# Designing a nanobody against polyketide synthase PksJ

A lone arginine stands among the lysines of a largely helical site on our target, a sequence from the bacterial polyketide synthase PksJ. Beside these positive charges, a valine and a leucine form a small hydrophobic patch.

Target sequence: MDKEQLINYMKMTLAEIIGCDADDIDENTSFFKLGITSVQALKVINKMRKKLNVEINPAAIFQYKCISDLAAYFLTLI

Starting nanobody: EVQLQASGGGLVQPGGSLRLSCAASGITLSDYDMSWYRQAPGKQREVVATILAEGIIAYQDSVEGRFTISRDMAKNTVYLQMNSLKPEDTAVYFCNAESAYDPDVDYWGQGTQVTVSS

In silico complex, binder last:
């Protein structure tokens, strides 16, 4: 899975969880501006853990500003 | 063949309590992450509470301390105990089951209406 494919999967995942259109999510918009709550963060991280079949620190969403940065981190784990 | 039957909604006064139930068939709860979502008129659907297959629980900030998600494995049923209800909790509540092994596999129940009004 390359970075573009991962970013697109993360957009679809986040859109499903927050109830919006994935095309409306910019991968460079900060998670704080997106208003991600702790339960939403847990669901994103848990879906990514299952999709990538790796151990992922649940706090990782708070260590990175946006989807693009978090996707780069995930690529180091696979 | 997978069915999630949500029930327990109704009309209640502020400060009241309701218990929602989501009876599952066609799946085993130990293989699924279970969530409650709600959607108020004119608003986006939002996750309210989740319990992962391994038992980790998280809540939306606005309901933490008032709502409790739980499950009964013998009855294959997930619950949402809602205490200290407020008018802003008024919404249709939905249960969701996501595979613990494949995040692209999930199922939705029909909604149950919760109305909090004096």
């Amino acid at each position: 899975m390359d970075k573009e494919q991962l970013i697109n999967y993360m957009k679809m995942t986040l859109a499903e969880i927050i109830g919006c259109d994935a095309d409306d999510i910019d991968e460079n918009t900060s998670f704080f501006k997106l208003g991600i709550t702790s339960v939403q963060a847990l669901k994103v991280i848990n879906k990514m853990r299952k999709k990538l079949n790796v151990e992922i620190n649940p706090a990782a969403i708070f260590q990175y500003k946006c989807i693009s940065d978090l996707a780069a981190y995930f690529l180091t784990l696979i | 063949e997978v069915q999630l039957q949500a029930s327990g909604g109704g009309l209640v006064q502020p400060g009241g309590s309701l218990r929602l139930s989501c009876a599952a068939s066609g799946i085993t709860l130990s293989d699924y992450d279970m969530s409650w979502y709600r959607q108020a008129p004119g608003k986006q659907r939002e996750v309210v509470a989740t319990i992962l297959a391994e038992g980790i629980i998280a809540y939306q900030d606005s309901v933490e301390g008032r709502f409790t998600i739980s499950r009964d494995m013998a009855k294959n049923t997930v619950y949402l105990q809602m205490n200290s209800l407020k008018p802003e909790d008024t919404a249709v509540y939905f249960c969701n089951a996501e595979s613990a092994y494949d995040p692209d596999v999930d199922y939705w129940g029909q909604g149950t209406q919760v109305t909090v009004s004096s």

Every structure here is predicted, and every verdict on binding is computed from those structures rather than measured. Numbering is sequential along each chain and follows no antibody scheme.

At the start, the binder's D33, E98 and D104 pair with target lysines, while its V47, T50, L52 and A58 cover the region around target V39 and L42. Each trial changes the parent sequence, meaning the best binder so far.

## Trial 1: I56V/Y59E/P103H

When it comes to I56V/Y59E/P103H, predicted binding gets worse. In CDR3, P103 lies against target K47, K50 and K51, with a backbone hydrogen bond to K47. Histidine keeps only the K50 contact, and binder D104 loses its salt bridge to K51. These losses may outweigh the new packing of V56 against target L42 and P58.

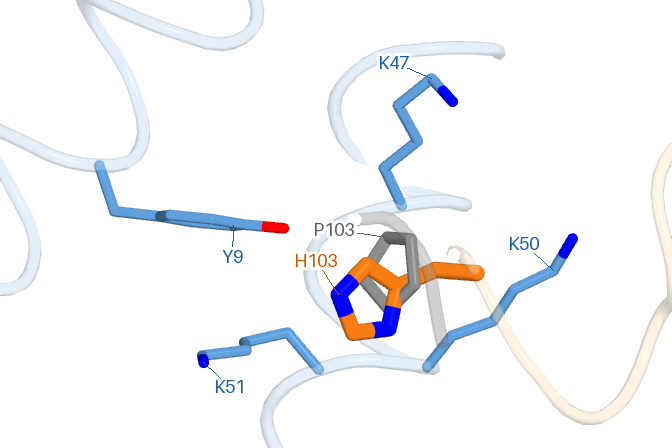
P103H beside target Y9, K47, K50 and K51, with the old side chain gray, the new one orange and target residues blue. Dashes in these pictures mark polar contacts in a single prediction; a bond that most other predictions lack is treated as absent in the text.

## Trial 2: A100P

With A100P in place, the target is predicted to be engaged less well than by the parent sequence. Both residues only graze target K50, and binder D106 even gains a salt bridge to target K47. The contacts do not explain the decline, although proline may constrain CDR3 unfavorably.

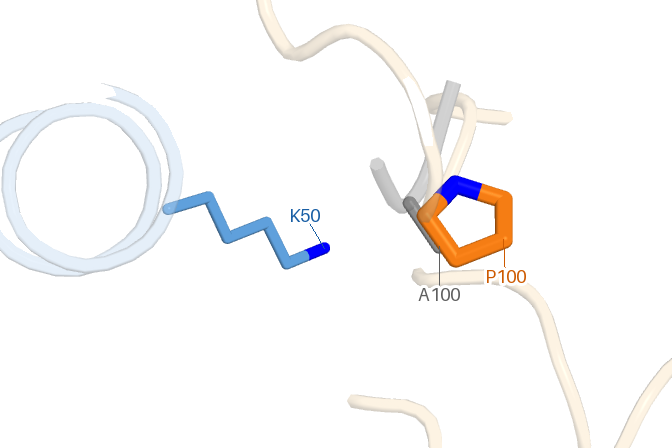
A100P beside target K50.

## Trial 3: S99R/A100K

Once S99R/A100K is introduced, the modelled interaction weakens. Position 99 keeps its backbone hydrogen bond to target K50, but binder P103 loses its bond to target K47, and binder T50 leaves target V39. Adding positive side chains near a lysine-rich helix plausibly causes repulsion.

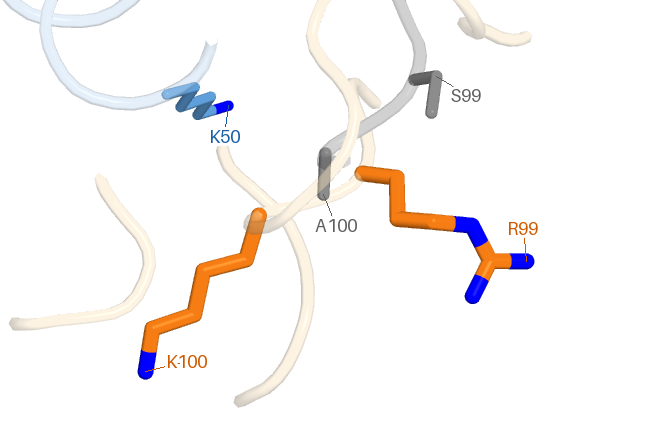
S99R/A100K beside target K50.

## Trial 4: T50V/P103L

For T50V/P103L, computed binding gets worse. In CDR2, valine rests on target V39 just as threonine does. Leucine at 103, however, only brushes the lysines that proline fits against, and binder E54 loses its salt bridge to target R49. The starting design remains the parent sequence.

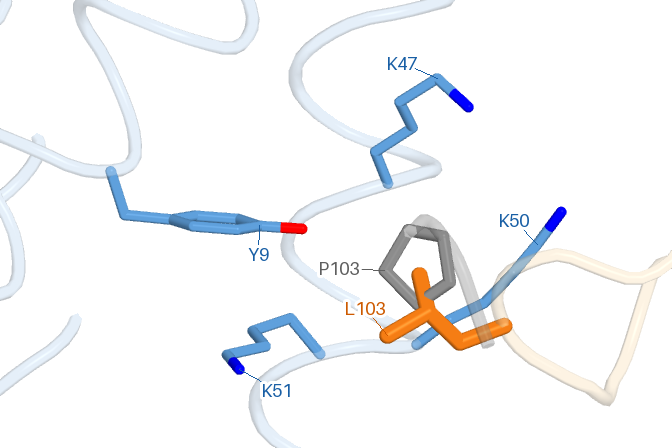
P103L beside target Y9, K47, K50 and K51.

## Trial 5: T50Y/P103V

With T50Y/P103V in place, the target is predicted to be engaged better than by the parent sequence. Where threonine touches target V39, the larger tyrosine lies across L42 and K43 and hydrogen-bonds to N46. Valine gives up proline's backbone bond but preserves the packing against target K47, K50 and K51, whose long hydrocarbon stems suit a nonpolar partner.

Binder Y37 and A100 gain hydrogen bonds to target K43 and R49, respectively, while binder E54 and D104 lose their salt bridges. Neither change can be credited alone, and both are carried forward.

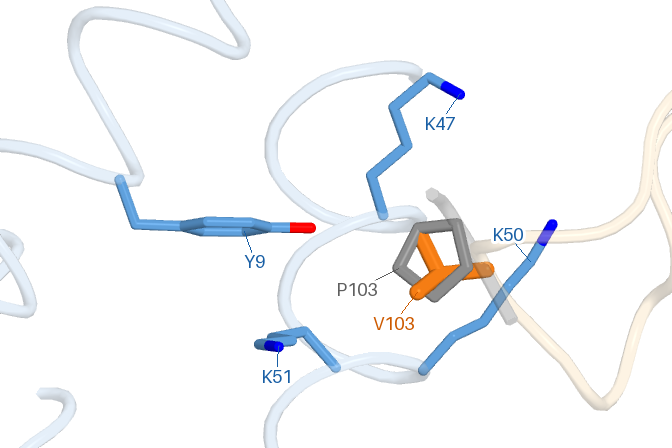
P103V beside target Y9, K47, K50 and K51.

## Trial 6: D33E/Y59L/S99E

Once D33E/Y59L/S99E is introduced, the predicted interaction weakens. In CDR1, the longer acid at 33 still bonds to target N46 but switches its salt bridge from K50 to R49. Position 59 loses its backbone bond to target S38, and binder V103 slips off target K47, while E99 keeps serine's backbone contact. Any of the disruptions could contribute.

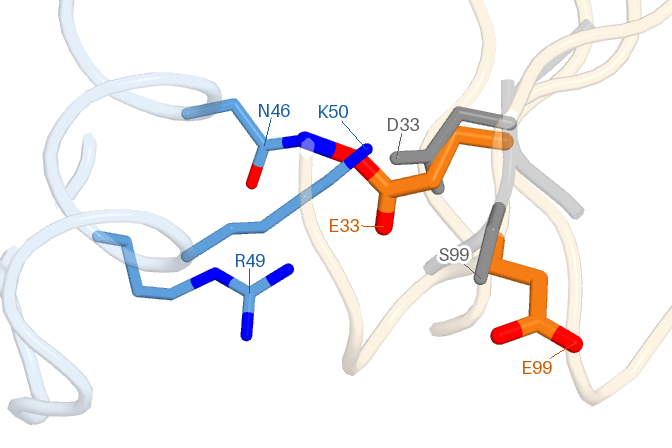
D33E/S99E beside target N46, R49 and K50.

## Trial 7: A100T

Now, when it comes to A100T, predicted binding gets better. Alanine holds target R49 through the backbone alone. Threonine keeps that hydrogen bond and adds another through its hydroxyl, a likely source of the gain. Binder Y37 also settles against target K43. A100T joins the parent sequence.

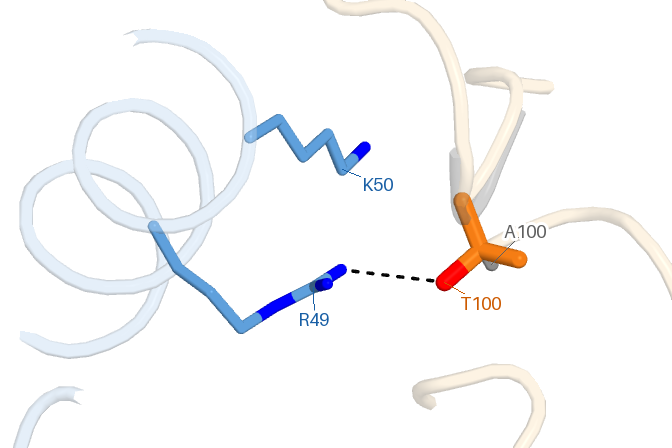
A100T beside target R49 and K50.

## Trial 8: Y50Q/E98Q

With Y50Q/E98Q in place, modelled engagement is far poorer, and no reliable binding arrangement emerges. In the parent sequence, Y50 covers target L42 and K43, while E98 forms salt bridges with target K43, K47 and K50. The glutamines remove an aromatic ring and a negative charge together, so this trial cannot separate their costs.

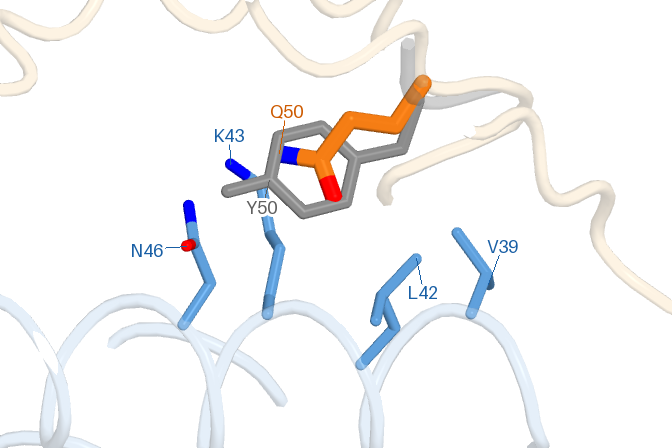
Y50Q, laid onto the earlier design's pose, beside target V39, L42, K43 and N46.

## Trial 9: S99D

Once S99D is introduced, the predicted interaction persists about unaltered. Position 99 bonds to target K50 through its backbone, which aspartate does too. Binder E54 regains a salt bridge to target R49 as binder T100 lets go of that arginine, perhaps an even trade. The parent sequence is retained.

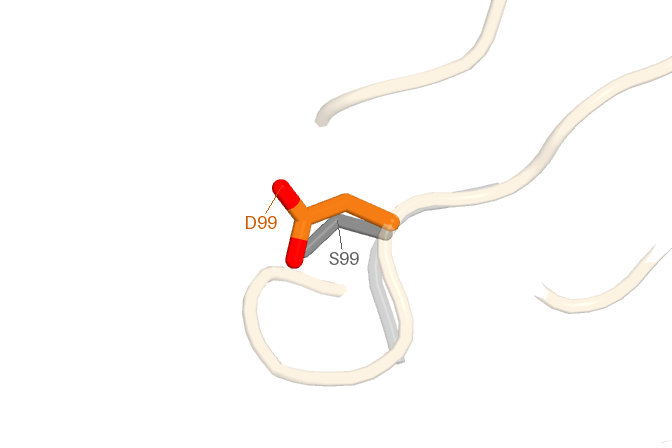
S99D, with no target residue close enough to be drawn.

## Trial 10: S35Q/Y50F/Y59W

In the case of S35Q/Y50F/Y59W, computed binding gets far worse, and the binder cannot be placed with confidence. The original S35, Y50 and Y59 hydrogen-bond to target K43, N46 and S38, respectively. Phenylalanine lacks tyrosine's hydroxyl and the other replacements add bulk, so lost bonding and crowding are both possible causes.

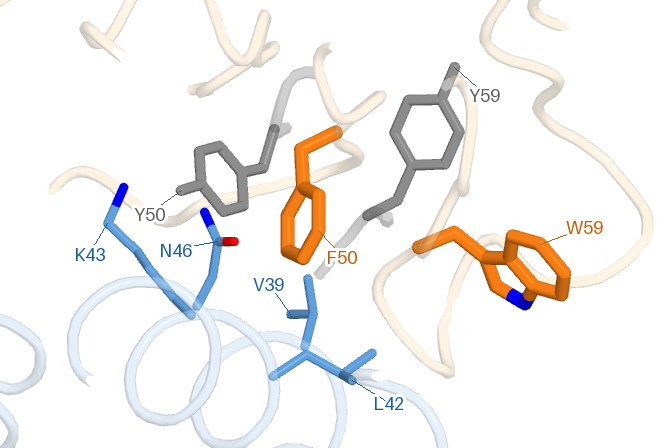
Y50F/Y59W beside target V39, L42, K43 and N46.

## Trial 11: Y50T/E54D/S99D

With Y50T/E54D/S99D in place, the target is predicted to be engaged about as well as by the parent sequence, which is kept. Threonine retains contact with target K43 but gives up L42 and N46, while contacts at binder positions 54 and 99 are unchanged. A new salt bridge from binder D33 to target R49, or the extra negative charge, may compensate. Tyrosine at 50 thus appears dispensable in some settings.

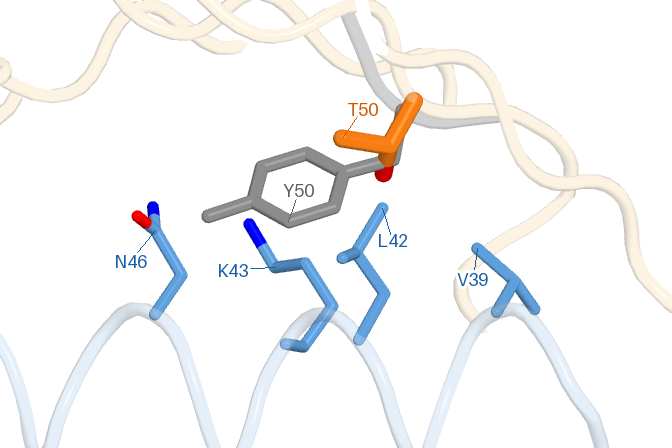
Y50T beside target V39, L42, K43 and N46.

## Trial 12: L52I/T100S/V103M

Once L52I/T100S/V103M is introduced, the modelled interaction weakens sharply. Isoleucine preserves leucine's packing against target L42 and N46. Serine, despite its hydroxyl, loses threonine's bonds to target R49, and methionine makes only glancing contacts where valine sits snugly. Binder E98 also loses its salt bridge to target K50. Together, these losses suggest a poorly seated CDR3.

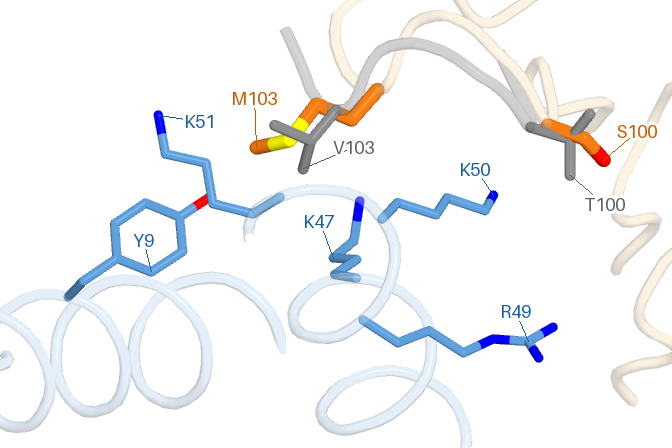
T100S/V103M beside target Y9, K47, R49, K50 and K51.

## Trial 13: Y50W/Y59L/T100Y

When it comes to Y50W/Y59L/T100Y, predicted binding gets far worse, leaving no trustworthy model of the complex. In the parent sequence, these positions hydrogen-bond to target N46, S38 and R49, respectively. The larger side chains at 50 and 100 may not fit, but there are no dependable contacts to confirm this.

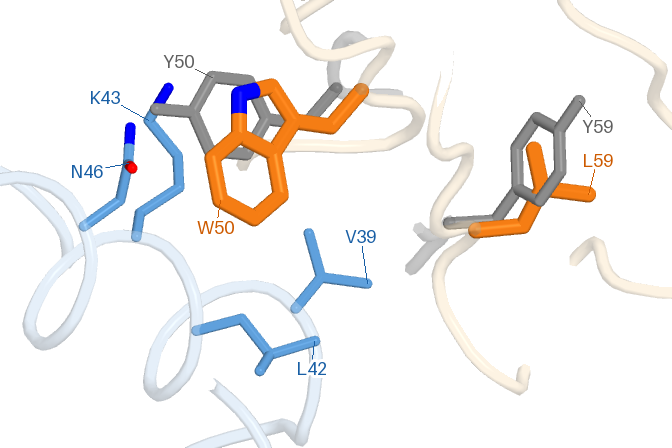
Y50W/Y59L beside target V39, L42, K43 and N46.

## Trial 14: Y50T/L52M

With Y50T/L52M in place, computed engagement falls far below that of the parent sequence, and the binder's position becomes uncertain. Both Y50 and L52 normally contact target L42 and N46. Since Y50T is tolerated in trial 11, the trouble may lie with the flexible methionine, with altering both neighbors at once, or with the absence of that trial's other changes.

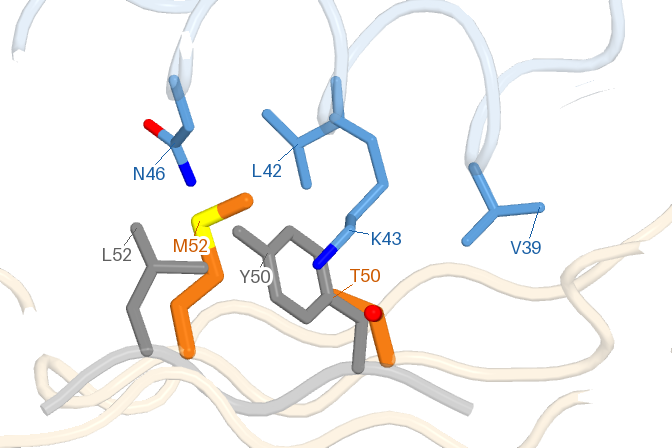
Y50T/L52M beside target V39, L42, K43 and N46.

## Trial 15: E54D/S99D/Y101R

Once E54D/S99D/Y101R is introduced, the predicted interaction strengthens. Position 54 still has no stable partner, D99 keeps the backbone bond to target K50, and R101 merely skims that lysine, where tyrosine has no lasting contact. These contacts do not explain the gain. It may be indirect, as binder Y50 now packs against target N46 and binder Q60 against target V39. All three changes are carried forward.

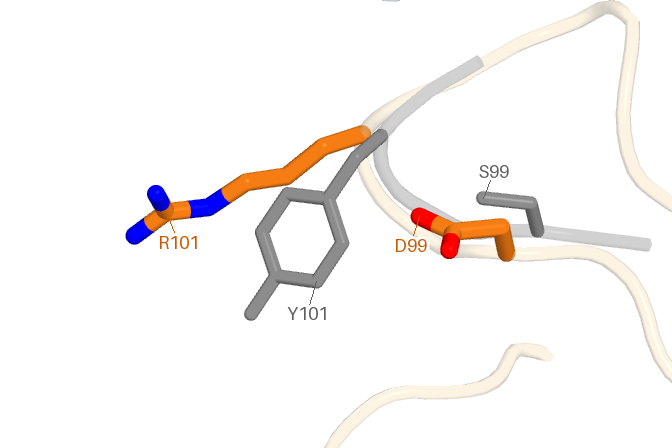
S99D/Y101R, with no target residue close enough to be drawn.

## Trial 16: D33Q/D102T

For D33Q/D102T, expected binding gets far worse, with no convincing complex. Binder D33 hydrogen-bonds to target N46 and pairs with K50, whereas binder D102 hardly reaches that lysine. D33Q is therefore the likelier cause, although both changes remove negative charge facing a positive site.

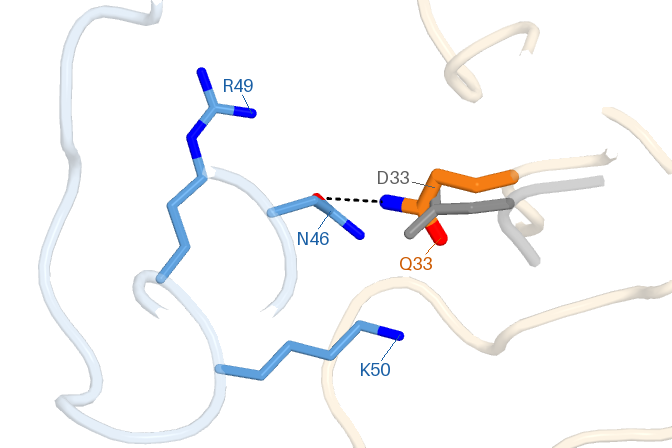
D33Q beside target N46, R49 and K50.

## Trial 17: E98Q

Once E98Q is introduced, the modelled interaction weakens drastically, and no reliable pose remains. Glutamine resembles glutamate in size and can form hydrogen bonds, but it cannot replace the salt bridges to target K43, K47 and K50. This isolated change points to charge as the key property, and could by itself account for trial 8.

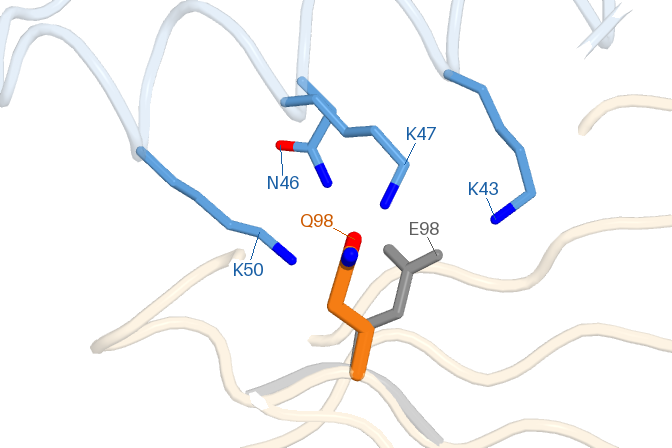
E98Q, laid onto the earlier design's pose, beside target K43, N46, K47 and K50.

## What the predictions favor

The best design comes from trial 15 and carries T50Y/E54D/S99D/A100T/Y101R/P103V. It is predicted to bind far better than the starting nanobody, with a confidently modelled interface.

Final sequence: EVQLQASGGGLVQPGGSLRLSCAASGITLSDYDMSWYRQAPGKQREVVAYILADGIIAYQDSVEGRFTISRDMAKNTVYLQMNSLKPEDTAVYFCNAEDTRDVDVDYWGQGTQVTVSS

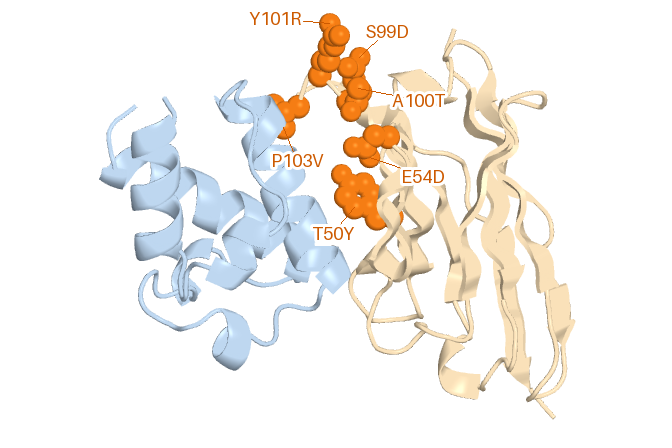
The final complex, with the target pale blue, the binder pale orange and side chains that differ from the start as orange spheres.

The predictions favor well-placed acids against the target's basic helix. The clearest case is binder E98, amid target K43, K47 and K50, with probable support from binder D33. At binder position 100, threonine is preferred for reaching target R49. At 103, compact valine or proline fits against the lysine stems.

Over the hydrophobic patch, the favored binder residues are tyrosine at 50 and leucine at 52, covering target L42 and neighboring N46. Binder V47 and A58 cover target V39, while the hydroxyl-bearing S35 and Y37 of the binder hold target K43.

The predictions argue against neutralizing E98 or placing proline at 100. With less certainty, because the changes come in groups, they also disfavor replacing D33, L52 or Y59, putting histidine, leucine or methionine at 103, and making both 99 and 100 positive.